The binder covers a patch of NGG1p interacting factor NIF3 where a lysine-bearing helix runs beside hydrophobic strand residues and an acidic loop. It is a 94-residue minibinder that meets this surface mainly with its second and third helices.

Target sequence: MKPTEKVKIQVYCPKSHADEVRLAIGDAGGGIIGNYTYCAFISQGKGYFLPQTGADPYLGEIGRIEEVEEVKIEFVCEKNKVKEVVKAIEKAHPYEEIPMDIFPLCNLDEFKLNEQDS

Starting binder: GFRELRAAGRATGEEAERADAEEEEFRRLRRLGRLARNLARVDPALAIEILEEVVAKVREEIRTAMPENRPYFEELLRDAQQYLREAREALRRQ

In silico complex, binder last:
């Protein structure tokens, strides 16, 4: 039987919520690799945004560019867990608009990385 | 934002708590709807599942919301229903 498809998810959040969001992802079943749970990679950086008229920002003021210390949380997730993971992230995340990207993952076999008699 | 403190007398404690809970739920449902709309480009079936839940919850909120808050949930319902239509169209094109 073919294993369940996996995706890679990355989400950006302010440092103040990094642990809460990471734990919410793990609680929902994101970041399972073999017998290891709560697997995630975190990188630190600066996020920049300019709230426009009509925004209701968690941080910053309409019309001013904000610089926020943020983390990017990256993890793999079985496709059948993505719904619960997305809902868990929403519950833990402070932003009005949550920056999140989902990438399908390729199988290594598709690239024929093994050569006979090399 | 969605709700502001009124005159210096403030709403009663129970009314203020209810209003705060409704605002929190409105923001949560709006965030979920927008996340699902973005997901529809990658996985429209998943987006539909989430959006159907959002629509159902928003309809429930309209039935129980304080009258001053009901129009915000009604607008959210229209947005979520549009996102759901878009996701269903995306699914048919696969």
């Amino acid at each position: 039987m073919k294993p369940t498809e996996k995706v890679k998810i990355q989400v950006y959040c302010p440092k103040s919520h990094a642990d809460e969001v990471r734990l919410a992802i793990g609680d929902a079943g994101g970041g399972i690799i073999g017998n290891y749970t709560y697997c995630a990679f975190i990188s630190q950086g600066k996020g920049y945004f300019l709230p426009q008229t009509g925004a209701d920002p968690y941080l910053g003021e309409i019309g001013r560019i904000e610089e926020v210390e943020e983390v990017k949380i990256e993890f793999v997730c079985e496709k059948n867990k993505v719904k619960e993971v997305v809902k868990a992230i929403e519950k833990a995340h402070p932003y009005e608009e949550i920056p999140m990207d989902i990438f399908p993952l390729c199988n290594l076999d598709e690239f024929k990385l093994n050569e006979q008699d090399s | 934002g969605f709700r502001e403190l009124r005159a210096a007398g403030r709403a009663t404690g129970e009314e203020a708590e209810r209003a705060d809970a409704e605002e929190e739920e409105f923001r949560r449902l709006r965030r979920l709807g927008r996340l699902a709309r973005n997901l529809a480009r990658v996985d429209p079936a998943l987006a539909i599942e989430i959006l159907e839940e959002v629509v159902a919850k928003v309809r429930e909120e309209i039935r129980t919301a304080m009258p001053e808050n009901r129009p915000y949930f009604e607008e959210l319902l229209r947005d979520a229903q549009q996102y759901l239509r878009e996701a269903r169209e995306a699914l048919r094109r696969q």

All structures and binding effects here are computed, not measured. Each mutant is compared with the parent sequence, the best design up to that point.

## Mutant 1: L46→V and K57→E

In binder helix 3, L46 rests against target V82 and K83, while K57 makes no lasting contact. Is the L46→V, K57→E mutant likely to gain or lose affinity?

Prediction: A large gain, and both edits are kept. V46 touches the same residues, while binder D43 loses its salt bridge to target K79. A compact valine may fit better, or added negative charge may suit the lysine-rich target helix; the two effects cannot be separated.

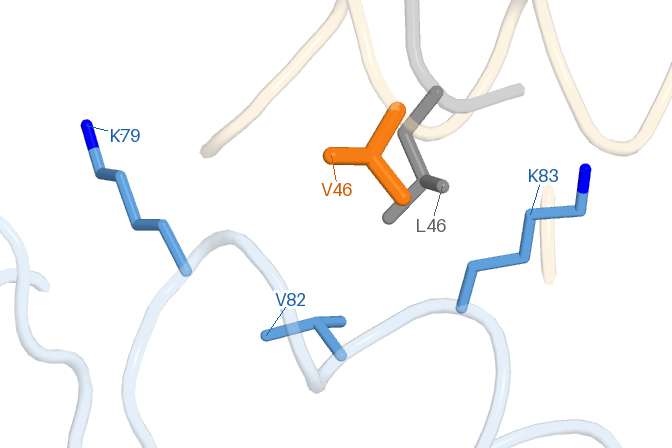
L46→V beside target K79, V82 and K83, with the old side chain gray, the new one orange and target residues blue. Each close-up shows one of several predicted models, with close polar atoms joined by dashes; the discussion ignores those that don't recur across predictions.

## Mutant 2: D43→E

D43, in the binder loop between helices 2 and 3, now only grazes target K79. Is binding stronger or weaker with D43→E?

Prediction: Much stronger, and the edit joins the parent sequence. E43 forms a salt bridge with target K79 and lies against V7, K79 and I102. Binder N38 also gains a hydrogen bond to the backbone of target M100. The extra methylene probably supplies reach that aspartate lacks.

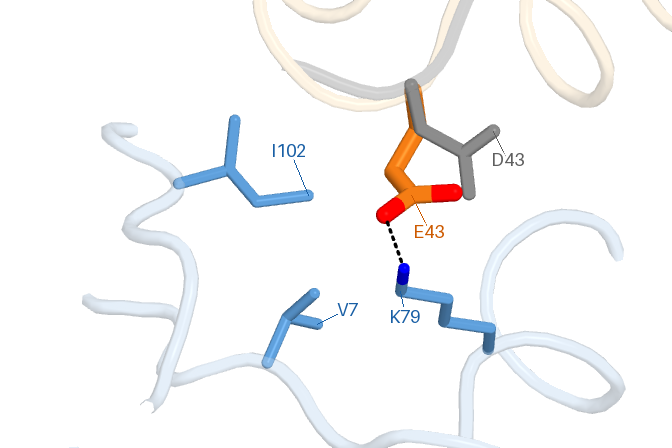
D43→E with target V7, K79 and I102.

## Mutant 3: R3→V

R3, in binder helix 1, forms a salt bridge with target D56. How does the R3→V mutant bind compared with the parent sequence?

Prediction: About equally, so the edit is not kept. Valine has no steady target contact, suggesting that the bridge contributes little.

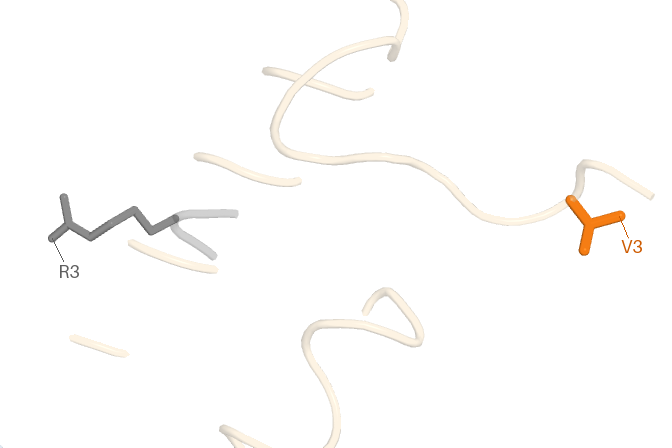
R3→V, with the old binder laid onto the new pose and no target residue near enough to draw.

## Mutant 4: N38→Y

N38, in binder helix 2, hydrogen-bonds to the backbone of target M100. Does N38→Y weaken the interaction?

Prediction: Yes, so asparagine stays. Tyrosine bonds to target D101 instead, and binder L39 loses contact with target V86, although binder R31 gains backbone hydrogen bonds. The bulky ring may disturb the neighbouring packing.

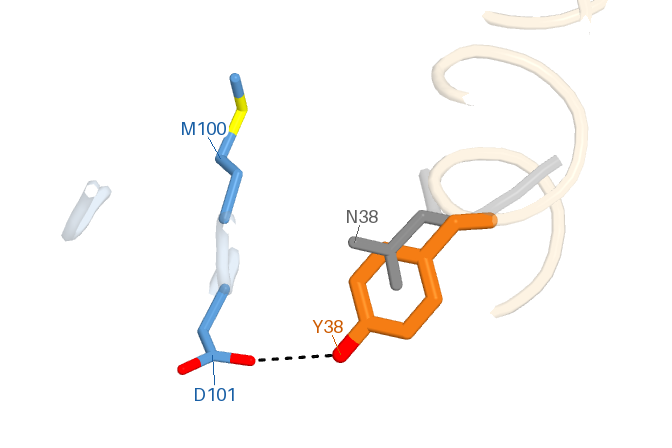
N38→Y with target M100 and D101.

## Mutant 5: L39→F

L39, in binder helix 2, sits against target V86, M100 and I102. Does L39→F do anything to binding?

Prediction: Not really, and leucine stays. Phenylalanine touches the same hydrophobic trio. Binder R27 and R31 gain hydrogen bonds to the target backbone, while binder N38 loses its own and V42 parts from target I102. These shifts may cancel.

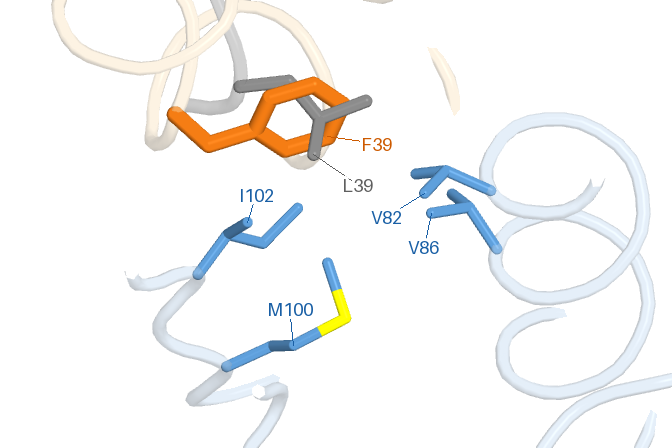
L39→F with target V82, V86, M100 and I102.

## Mutant 6: R27→H

R27, in binder helix 2, pairs with the negative charge of target D56. Does R27→H improve or worsen binding?

Prediction: Neither, so the parent sequence stands. Histidine finds no lasting partner, while binder R30 settles against target E96. This bridge to D56 also seems dispensable.

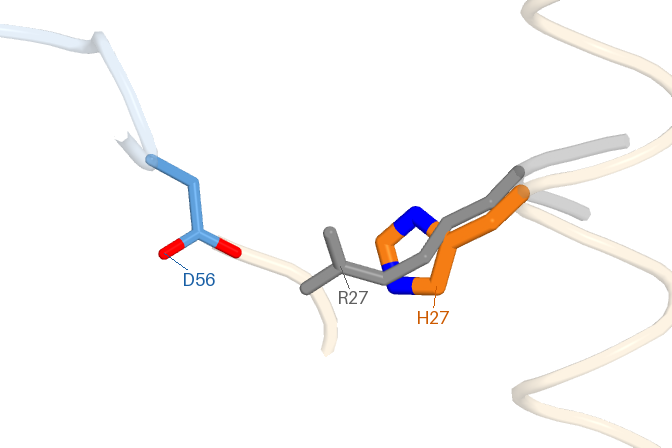
R27→H with target D56.

## Mutant 7: R34→E and E43→D

R34, in binder helix 2, forms a salt bridge with target E97; binder E43 contacts target V7, K79 and I102. Is affinity likely to rise or fall with R34→E and E43→D?

Prediction: It falls steeply, and neither edit is kept. No reliable bound arrangement emerges. Shortening residue 43 undoes an earlier large gain, and E34 may repel target E97, though its share is unknown.

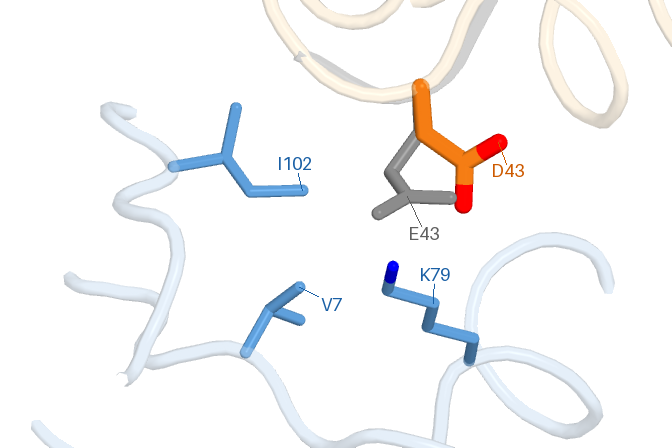
E43→D, laid onto the earlier design's pose, with target V7, K79 and I102.

## Mutant 8: R3→M and R31→A

Binder R3 pairs with target D56. R31, in binder helix 2, lies along target E90, E96 and I98 and forms a salt bridge with E90. Which word fits binding after R3→M and R31→A, stronger or weaker?

Prediction: Far weaker, and both are dropped. M3 has no steady contact, A31 touches only target E90, and binder N38 loses its backbone bond. Since R3→V is neutral, losing the long, charged R31 is the likelier cause, though that edit is not tested alone.

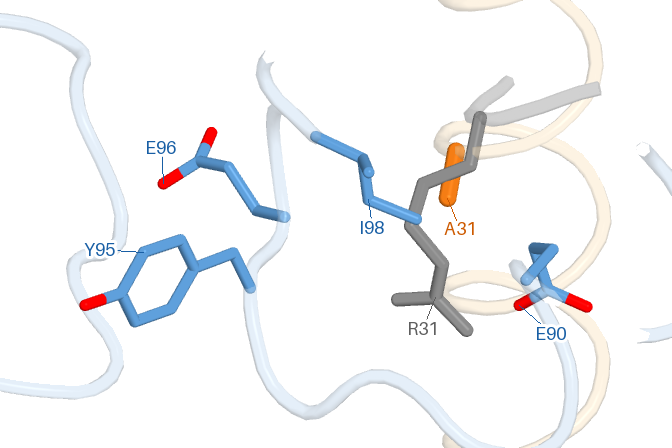
R31→A with target E90, Y95, E96 and I98.

## Mutant 9: R28→Y

R28, in binder helix 2, leans on target E90. How does R28→Y compare with the parent sequence?

Prediction: It binds far more weakly, so arginine stays. The mutant cannot be placed confidently, leaving no contacts to explain the loss. A flexible, positive side chain may suit target E90 better than a rigid ring.

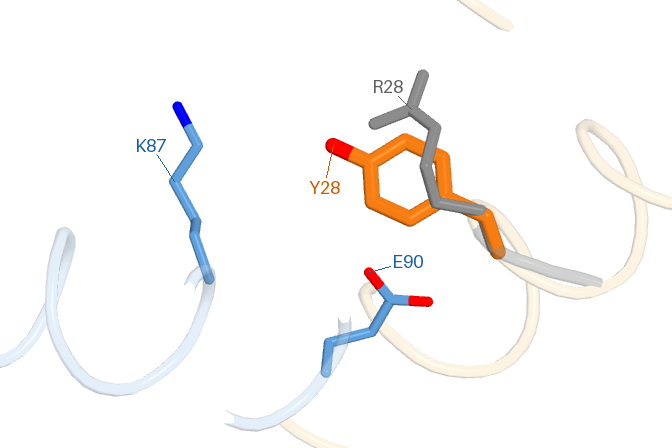
R28→Y, laid onto the earlier design's pose, with target K87 and E90.

## Mutant 10: R30→Y

R30, in binder helix 2, makes a salt bridge with target E96. Does R30→Y weaken the interaction?

Prediction: No, it tightens, and the edit is carried forward. Tyrosine lies against target E97 and hydrogen-bonds to it. Binder R27 gains a hydrogen bond to the backbone of target P94, and binder R31 to those of target E90 and H93. The ring may help seat the helix against the acidic loop.

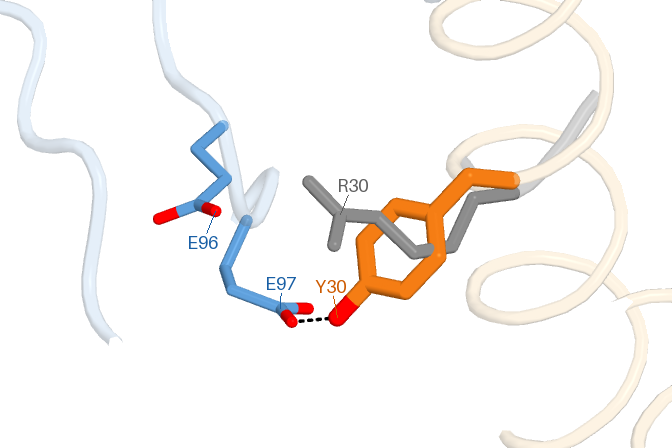
R30→Y with target E96 and E97.

## Mutant 11: R3→D and V46→W

Binder R3 pairs with target D56, and binder V46 nestles against target V82 and K83. Do R3→D and V46→W affect binding at all?

Prediction: Yes, they weaken it greatly and are discarded. No dependable complex emerges. Tryptophan may crowd the target helix, and D3 may repel target D56; either could contribute.

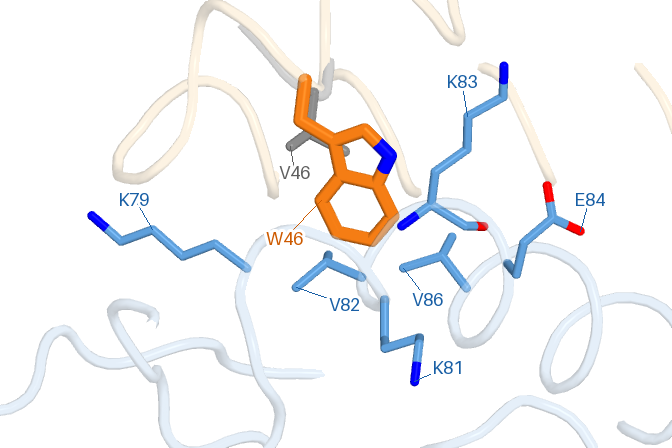
V46→W, laid onto the earlier design's pose, with target K79, K81, V82, K83, E84 and V86.

## Mutant 12: R31→K

Besides its packing and salt bridge, binder R31 now hydrogen-bonds to the backbone of target E90, H93 and Y95. Does R31→K improve or worsen binding?

Prediction: It worsens it, so arginine remains. Lysine keeps the salt bridge but loses the Y95 bond and contact with target E96. Binder R27 loses its backbone bond, and binder Y30 its packing. Charge alone seems insufficient: arginine's branched tip can reach more backbone oxygens.

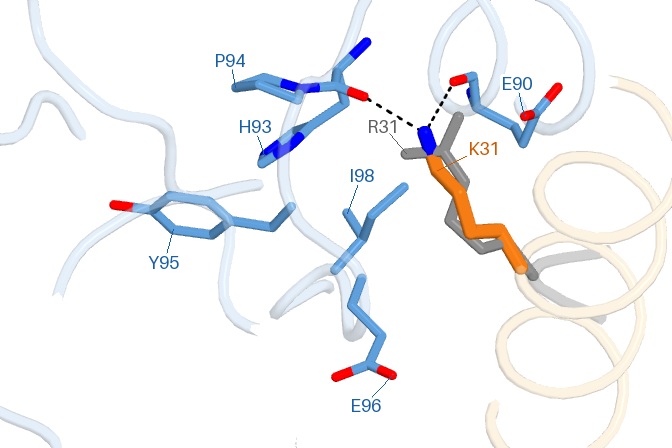
R31→K with target E90, H93, P94, Y95, E96 and I98.

## Mutant 13: R27→G and M66→D

Binder R27 bonds to the backbone of target P94, while M66, in a binder loop, has no steady target contact. Are R27→G and M66→D likely to add or cost affinity?

Prediction: They cost affinity and are left behind. G27 merely brushes target E90, and binder R31 loses its backbone bonds. Histidine is tolerated here in an earlier parent sequence, so glycine may be loosening the helix, but M66→D could also matter.

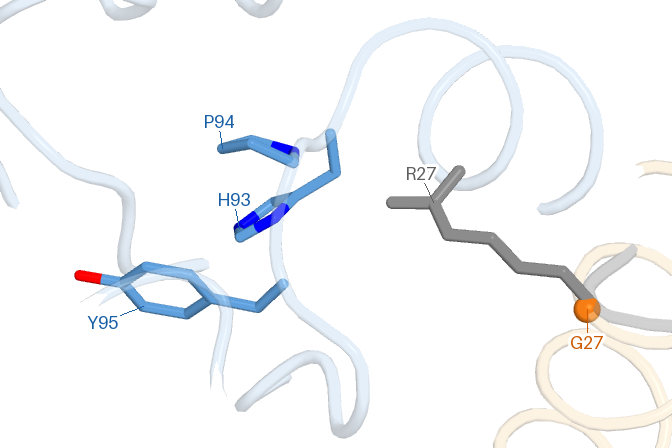
R27→G with target H93, P94 and Y95.

## Mutant 14: R3→N

Binder R3 still forms its salt bridge with target D56. Is binding stronger or weaker with R3→N?

Prediction: Neither, and the parent sequence is unchanged. Asparagine makes no lasting contact, and binder L39 slips away from target V82 and I102. Again the bridge appears to matter little.

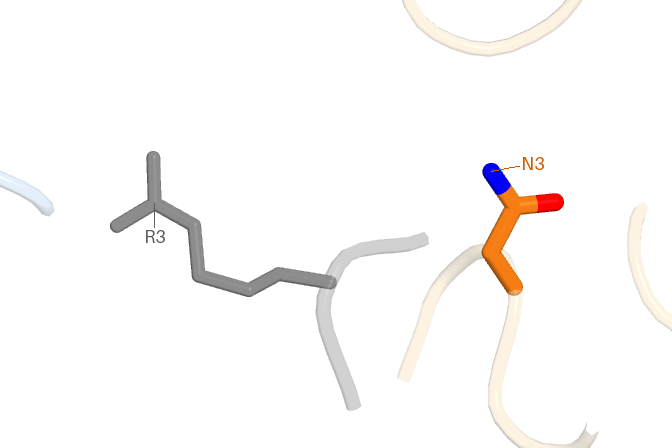
R3→N, with the old binder laid onto the new pose and no target residue near enough to draw.

## Mutant 15: V46→G and E53→Q

In binder helix 3, V46 touches target V82 and K83, and E53 forms salt bridges with target K83 and K87. How does the mutant with V46→G and E53→Q bind?

Prediction: More weakly than the parent sequence, so neither edit stays. G46 scarcely reaches target K83, Q53 only skims target K87, and binder E43 loses its salt bridge and its contacts with target V7 and I102. Lost packing, lost charge or both could be responsible.

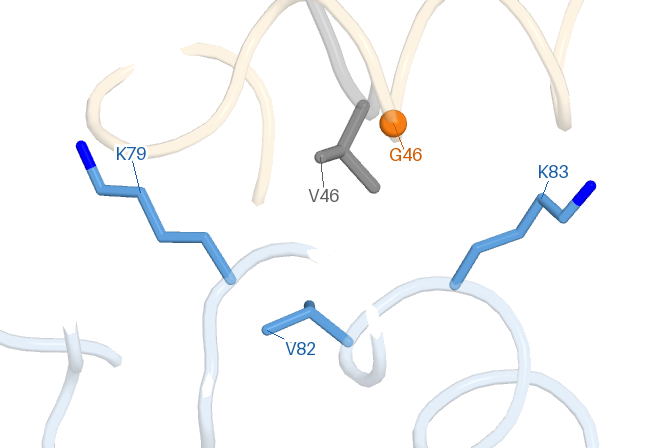
V46→G with target K79, V82 and K83.

## Mutant 16: L35→E

L35, in binder helix 2, sits among target V86, E90, I98 and M100. Does L35→E weaken the interaction?

Prediction: Yes, severely, and leucine stays. The mutant has no convincing bound position. Burying a negative charge among hydrophobic residues, beside target E90, is probably costly.

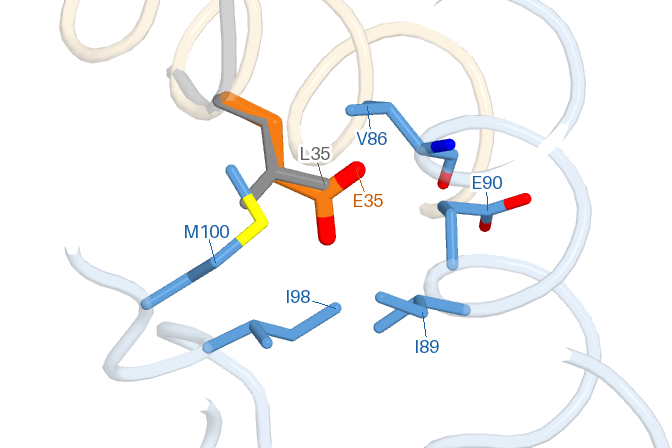
L35→E, laid onto the earlier design's pose, with target V86, I89, E90, I98 and M100.

## What the target wants

The best design is mutant 10, which carries R30→Y, D43→E, L46→V and K57→E and is predicted to bind far better than the starting binder.

Final binder: GFRELRAAGRATGEEAERADAEEEEFRRLYRLGRLARNLARVEPAVAIEILEEVVAEVREEIRTAMPENRPYFEELLRDAQQYLREAREALRRQ

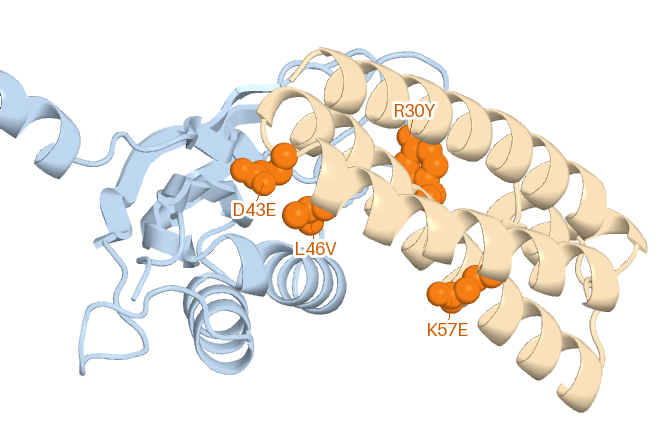
The final complex, with the target pale blue, the binder pale orange and side chains that differ from the start as orange spheres.

The predictions favor a hydrophobic centre, with leucine at binder position 35 and leucine or phenylalanine at 39, over target V86 and the nearby strands. Toward target E90 and the acidic loop, they favor arginine at binder positions 28 and 31 and tyrosine at 30. Near the target's lysines, they favor glutamate over aspartate at binder position 43. Binder R34, V46, E53 and E57 have support only from paired edits, while either salt bridge to target D56 appears expendable.

The predictions argue against an acid at binder position 35, tyrosine at 28 or 38, and even lysine at 31. Less certainly, they discourage glycine at 27, an acid at 34, and either glycine or tryptophan at 46.